Designing a minibinder against a Gp6-like head-tail connector protein

This site asks a binder to cover hydrophobic side chains while also accommodating the acidic and polar groups around them, which are costly to bury without a partner. The target is a Gp6-like head-tail connector protein from Bacilli, and the binder is a helical protein of 66 residues.

Target sequence: MAFEINIIDRVRTRIPEIGSDLIYELETTALDRIKLRLGLTEFPIELNSIAVEVICAMYNRSFREGVKTEGVDTFSITFVDDILKEYETEFSRYLAIKEKQANTNRGVLRFL

Starting binder: HNEEEGLSPEGRRTVRALREAAGNPFLLGILISAYLQNPERYSPKVRKVAEKYRKKLKAMIKAAAQ

Initially, binder helix 1 lies against target D21, L22, Y24 and E25. Helix 2 covers a patch including target M58, F79 and V80, and helix 3 meets target V67, V72, D73 and F75. All structures and binding outcomes here are computational estimates, and none has been measured. Each design is built from and compared with the reference, meaning the best design so far.

1. G29K puts a long, charged side chain on helix 2, where glycine only grazes target F75 and S76. Computed binding is about the same, and the reference keeps glycine. The lysine brushes several target residues, including E70, but forms no steady salt bridge, which may explain why the charge adds little.

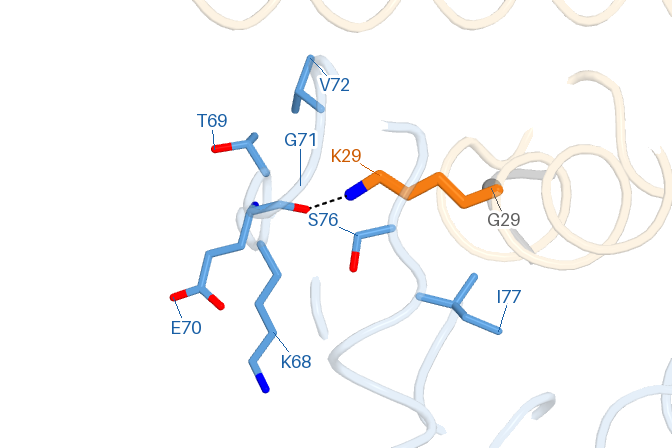
G29K near target K68, E70 and S76, with the old residue in gray, the new side chain in orange and target residues in blue. In every panel, a dashed line is a polar contact in that particular model; the discussion ignores those that don't recur across predictions.

2. I30F enlarges a helix 2 residue that sits against target L26, T29, M58, F79 and V80. The design underperforms in silico and is dropped. The ring keeps those partners except T29, while binder S33 loses target I77. Contacts gained elsewhere do not compensate, so the patch probably suits the shape of isoleucine better.

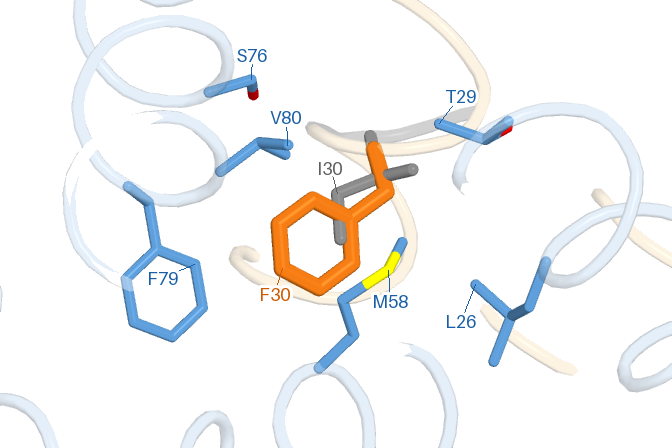
I30F among target L26, T29, M58, F79 and V80.

3. R13E reverses the charge of a helix 1 residue resting on target D21 and Y24. Predicted affinity falls, so arginine stays. The glutamate cannot be placed reliably in the model, although repulsion from target D21 and E25 is a plausible cause.

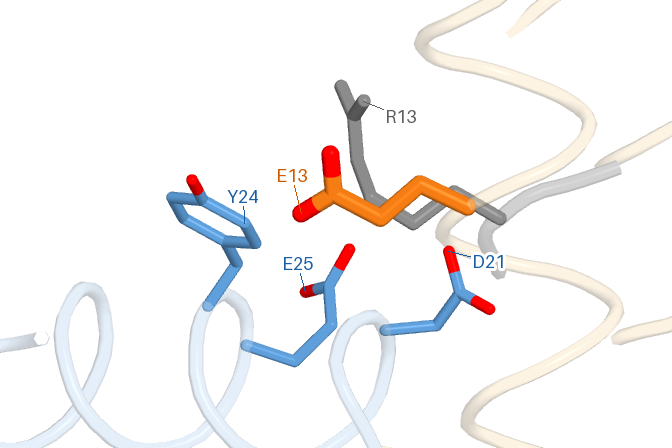
R13E beside target D21, Y24 and E25.

4. F26Q and R54K come together. Binder F26 contacts target S62, G66 and F79, with a backbone hydrogen bond to S76, and binder R54 forms a salt bridge with target D73. The pair outperforms the reference in silico, and both replacements are carried forward. Q26 lies against target S62 and F75 and hydrogen bonds to the G66 backbone, while K54 has no steady partner in this model. Elsewhere, binder T14 gains a hydrogen bond to target E25, and helix 2 loses some packing. Satisfying a backbone group may help, but this comparison cannot apportion the credit.

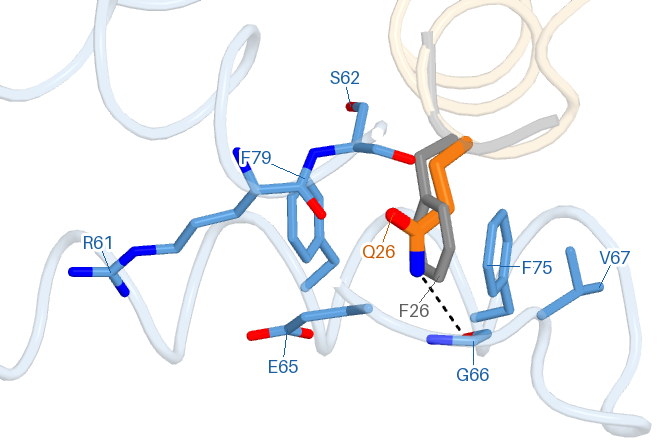
F26Q with target S62, G66, F75 and F79.

5. R13F offers an aromatic ring in place of the arginine that meets target D21 and Y24. Computed binding goes down sharply, and the replacement is discarded. The phenylalanine only skims D21 and no longer engages Y24. A rigid, uncharged ring seems a poor match for this acidic surface.

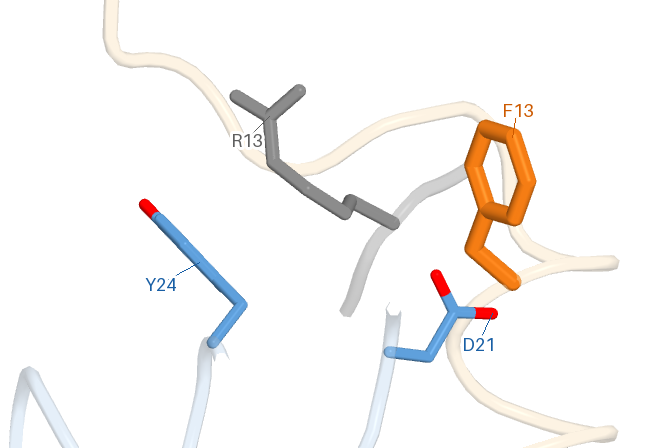
R13F next to target D21 and Y24.

6. I30Q introduces an amide where isoleucine now touches target T29, M58, F79 and V80. This is expected to be a weaker binder, so I30 remains. Glutamine holds on to M58 and F79 alone, and nearby binder P25 and L27 also lose contacts. Taken with I30F, this suggests a need for both hydrophobicity and a compact shape.

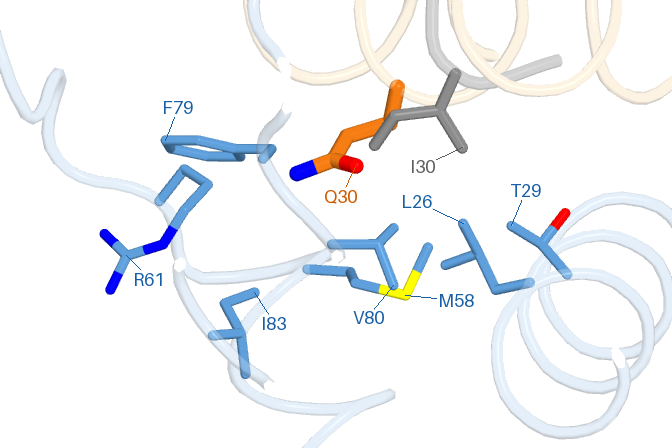
I30Q surrounded by target T29, M58, F79 and V80.

7. Q26F restores the original ring while keeping K54, removing the glutamine that touches target S62 and F75 and bonds to the G66 backbone. Predicted affinity falls, and Q26 is retained. Phenylalanine spreads across target S62, E65, G66, V67, F75 and F79, but its side chain cannot make that hydrogen bond. This isolates a benefit from glutamine, probably because a flexible, polar group fits this partly polar loop better.

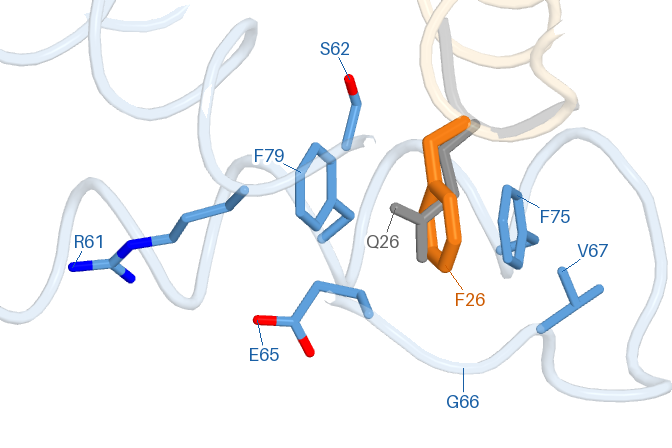
Q26F alongside target S62, E65, G66, V67 and F75.

8. T14S removes a methyl group from a helix 1 residue that hydrogen bonds to target E25. Computed binding goes up, making this the new reference. Serine forms the same bond, so the contacts do not explain the gain.

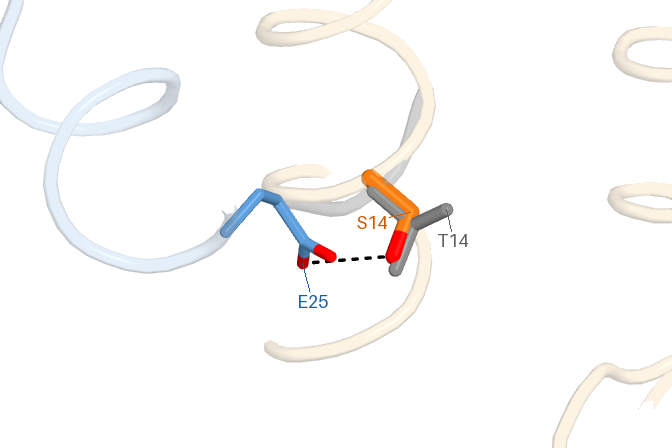
T14S facing target E25.

9. E20S shortens a helix 1 residue that lies against target G19 and L22 and hydrogen bonds to the G19 backbone. It underperforms in silico and is set aside. Serine scarcely reaches L22, and binder N24 loses its packing against target S62. The shorter side chain probably cannot span the gap to the target backbone.

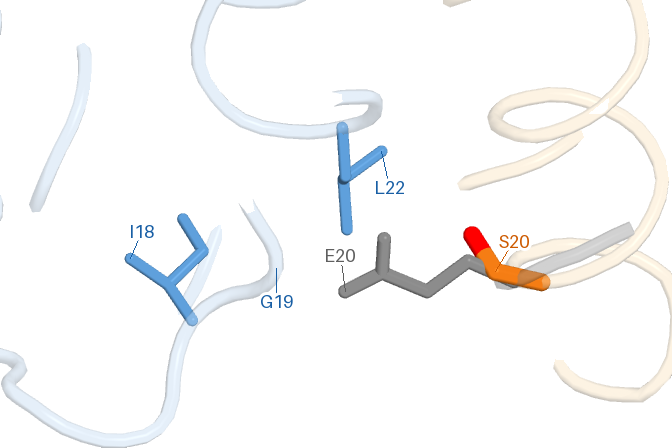
E20S near target I18, G19 and L22.

10. R13K keeps the positive charge at a position where arginine contacts target D21 and Y24 and now forms a salt bridge with E25. The result is expected to be a weaker binder, and the reference stands. Lysine retains only the Y24 contact. Charge alone appears insufficient, and the reach and broad guanidinium group of arginine may explain its advantage over glutamate, phenylalanine and lysine alike.

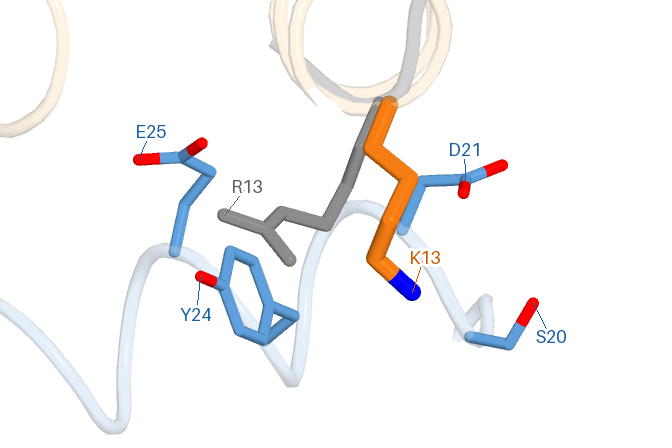
R13K with target D21, Y24 and E25.

11. A21V adds bulk on helix 1, where alanine makes only glancing contact with target L22. Predicted affinity rises, and valine joins the reference. It settles against L22, plausibly filling a small hydrophobic gap. Wider shifts may also matter: binder I30, Y35 and R41 gain contacts with target V80, E25 and T28, respectively, while binder N24 and L27 lose some.

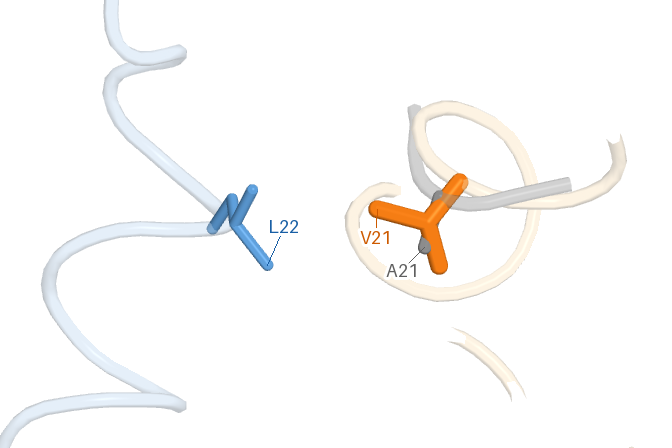
A21V beside target L22.

12. Q26M and L57F are made together. Binder Q26 touches target S62, F75 and F79 and bonds to the G66 backbone, while L57 on helix 3 meets target V72 and F75. Computed binding is essentially unchanged, and neither is kept. M26 contacts target S62, E65, V67, F75 and F79 without the hydrogen bond, and F57 trades target F75 for V67. A salt bridge that the reference now has between binder K54 and target D73 disappears. Added packing may offset the lost polar contacts, but the individual effects cannot be separated.

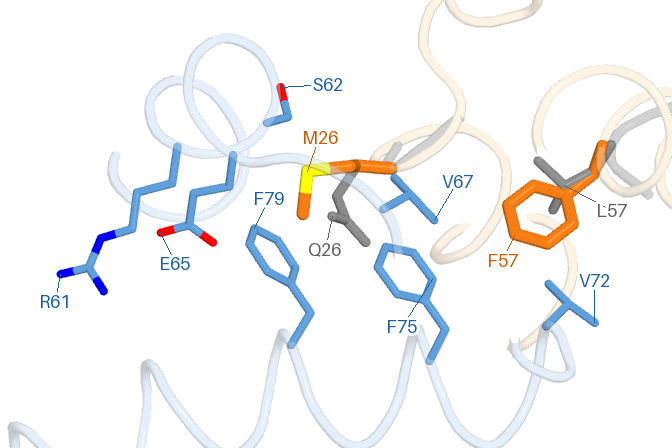
Q26M and L57F with target S62, V67, V72, F75 and F79.

13. E20S is now made alongside V21. Here the glutamate touches target L22 and bonds to its backbone, but also sits near the like charge of target D21. Predicted affinity falls, so E20 stays. Serine only brushes L22, and binder Y35, R41 and Y42 lose contacts with target E25 and T28. The reach of glutamate seems to outweigh any repulsion.

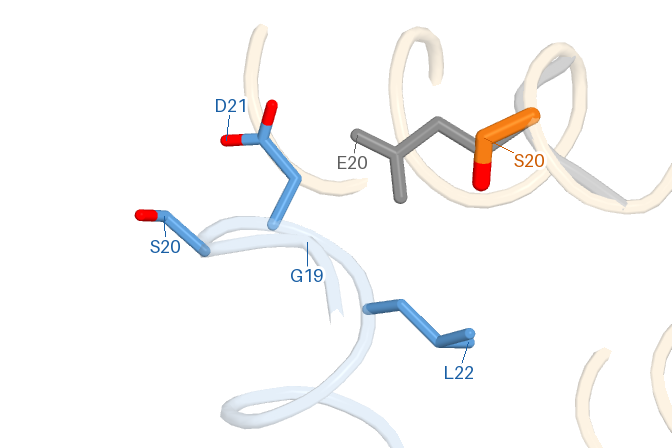
E20S next to target G19, D21 and L22.

14. Q37A trims a helix 2 glutamine that lightly touches target D73 and I77. This design outperforms the reference in silico and takes its place. Alanine has no steady target contact, and packing against target V67 passes from binder P25 to Q26. The contacts offer no clear explanation, though the strong helix preference of alanine could contribute.

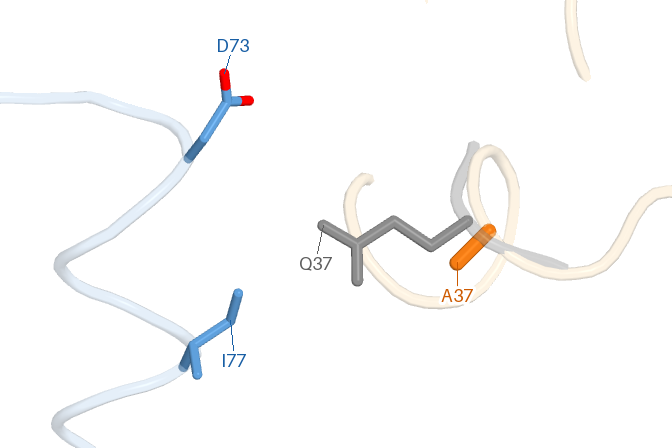
Q37A near target D73 and I77.

15. N24I makes a binder loop residue hydrophobic where asparagine hydrogen bonds to target S62. Predicted affinity holds roughly level, and asparagine is retained. Isoleucine leans on target F63 instead, while binder Q26 loses target V67. This looks like an even exchange of interactions.

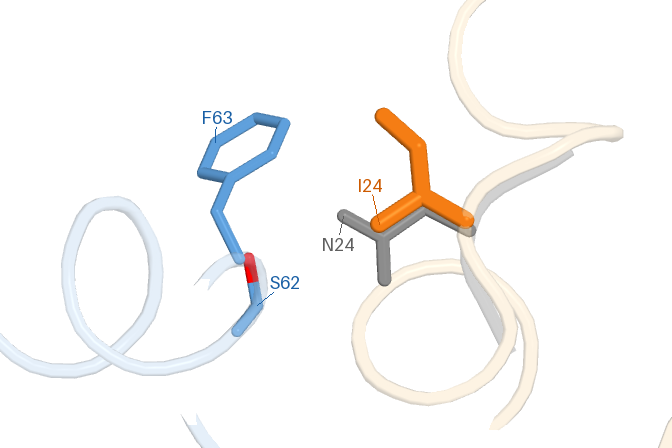
N24I beside target S62 and F63.

16. Q26F is applied to the current reference, whose glutamine rests against target S62, V67, F75 and F79. Computed binding goes down steeply, and Q26 stays. The ring contacts target S62, E65, G66 and F79, while binder R16, E20 and Y35 lose interactions with target D21, G19 and E25, respectively. Glutamine lacks its G66 hydrogen bond in this reference, so that bond cannot be the whole explanation. The rigid ring may instead disturb how the binder seats.

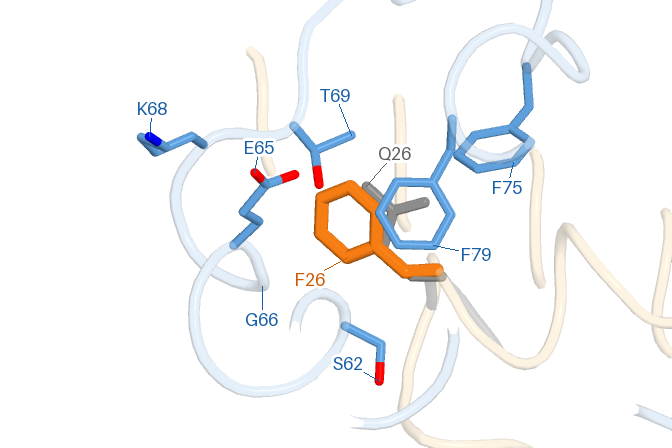
Q26F among target S62, E65, G66, F75 and F79.

The best overall is design 14, which carries T14S, A21V, F26Q, Q37A and R54K. It is expected to be a far stronger binder than the start, and its interface is predicted with confidence.

Final binder: HNEEEGLSPEGRRSVRALREVAGNPQLLGILISAYLANPERYSPKVRKVAEKYKKKLKAMIKAAAQ

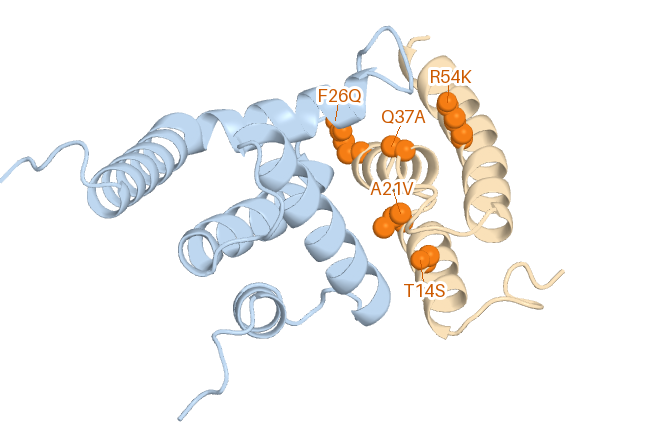
The final complex, with the target in pale blue, the binder in pale orange and side chains that differ from the start as orange spheres.

For the acidic face of this target, the predictions favor arginine at binder position 13, serine at 14 to bond with target E25, and a long glutamate at 20 to reach the target backbone, with valine at 21 covering target L22. In the modelled interface, binder R16, R41 and K54 also pair with target D21, D32 and D73, respectively.

In the middle, they favor a compact, hydrophobic isoleucine at binder position 30 against target M58, F79 and V80, and a flexible glutamine at binder position 26. Binder L27, L57 and I61 supply further hydrophobic packing, though none is varied alone, and alanine suits the peripheral position 37. The predictions argue against phenylalanine at binder positions 13, 26 and 30, glutamate or lysine at 13, glutamine at 30, and shortening the side chain at 20 to serine.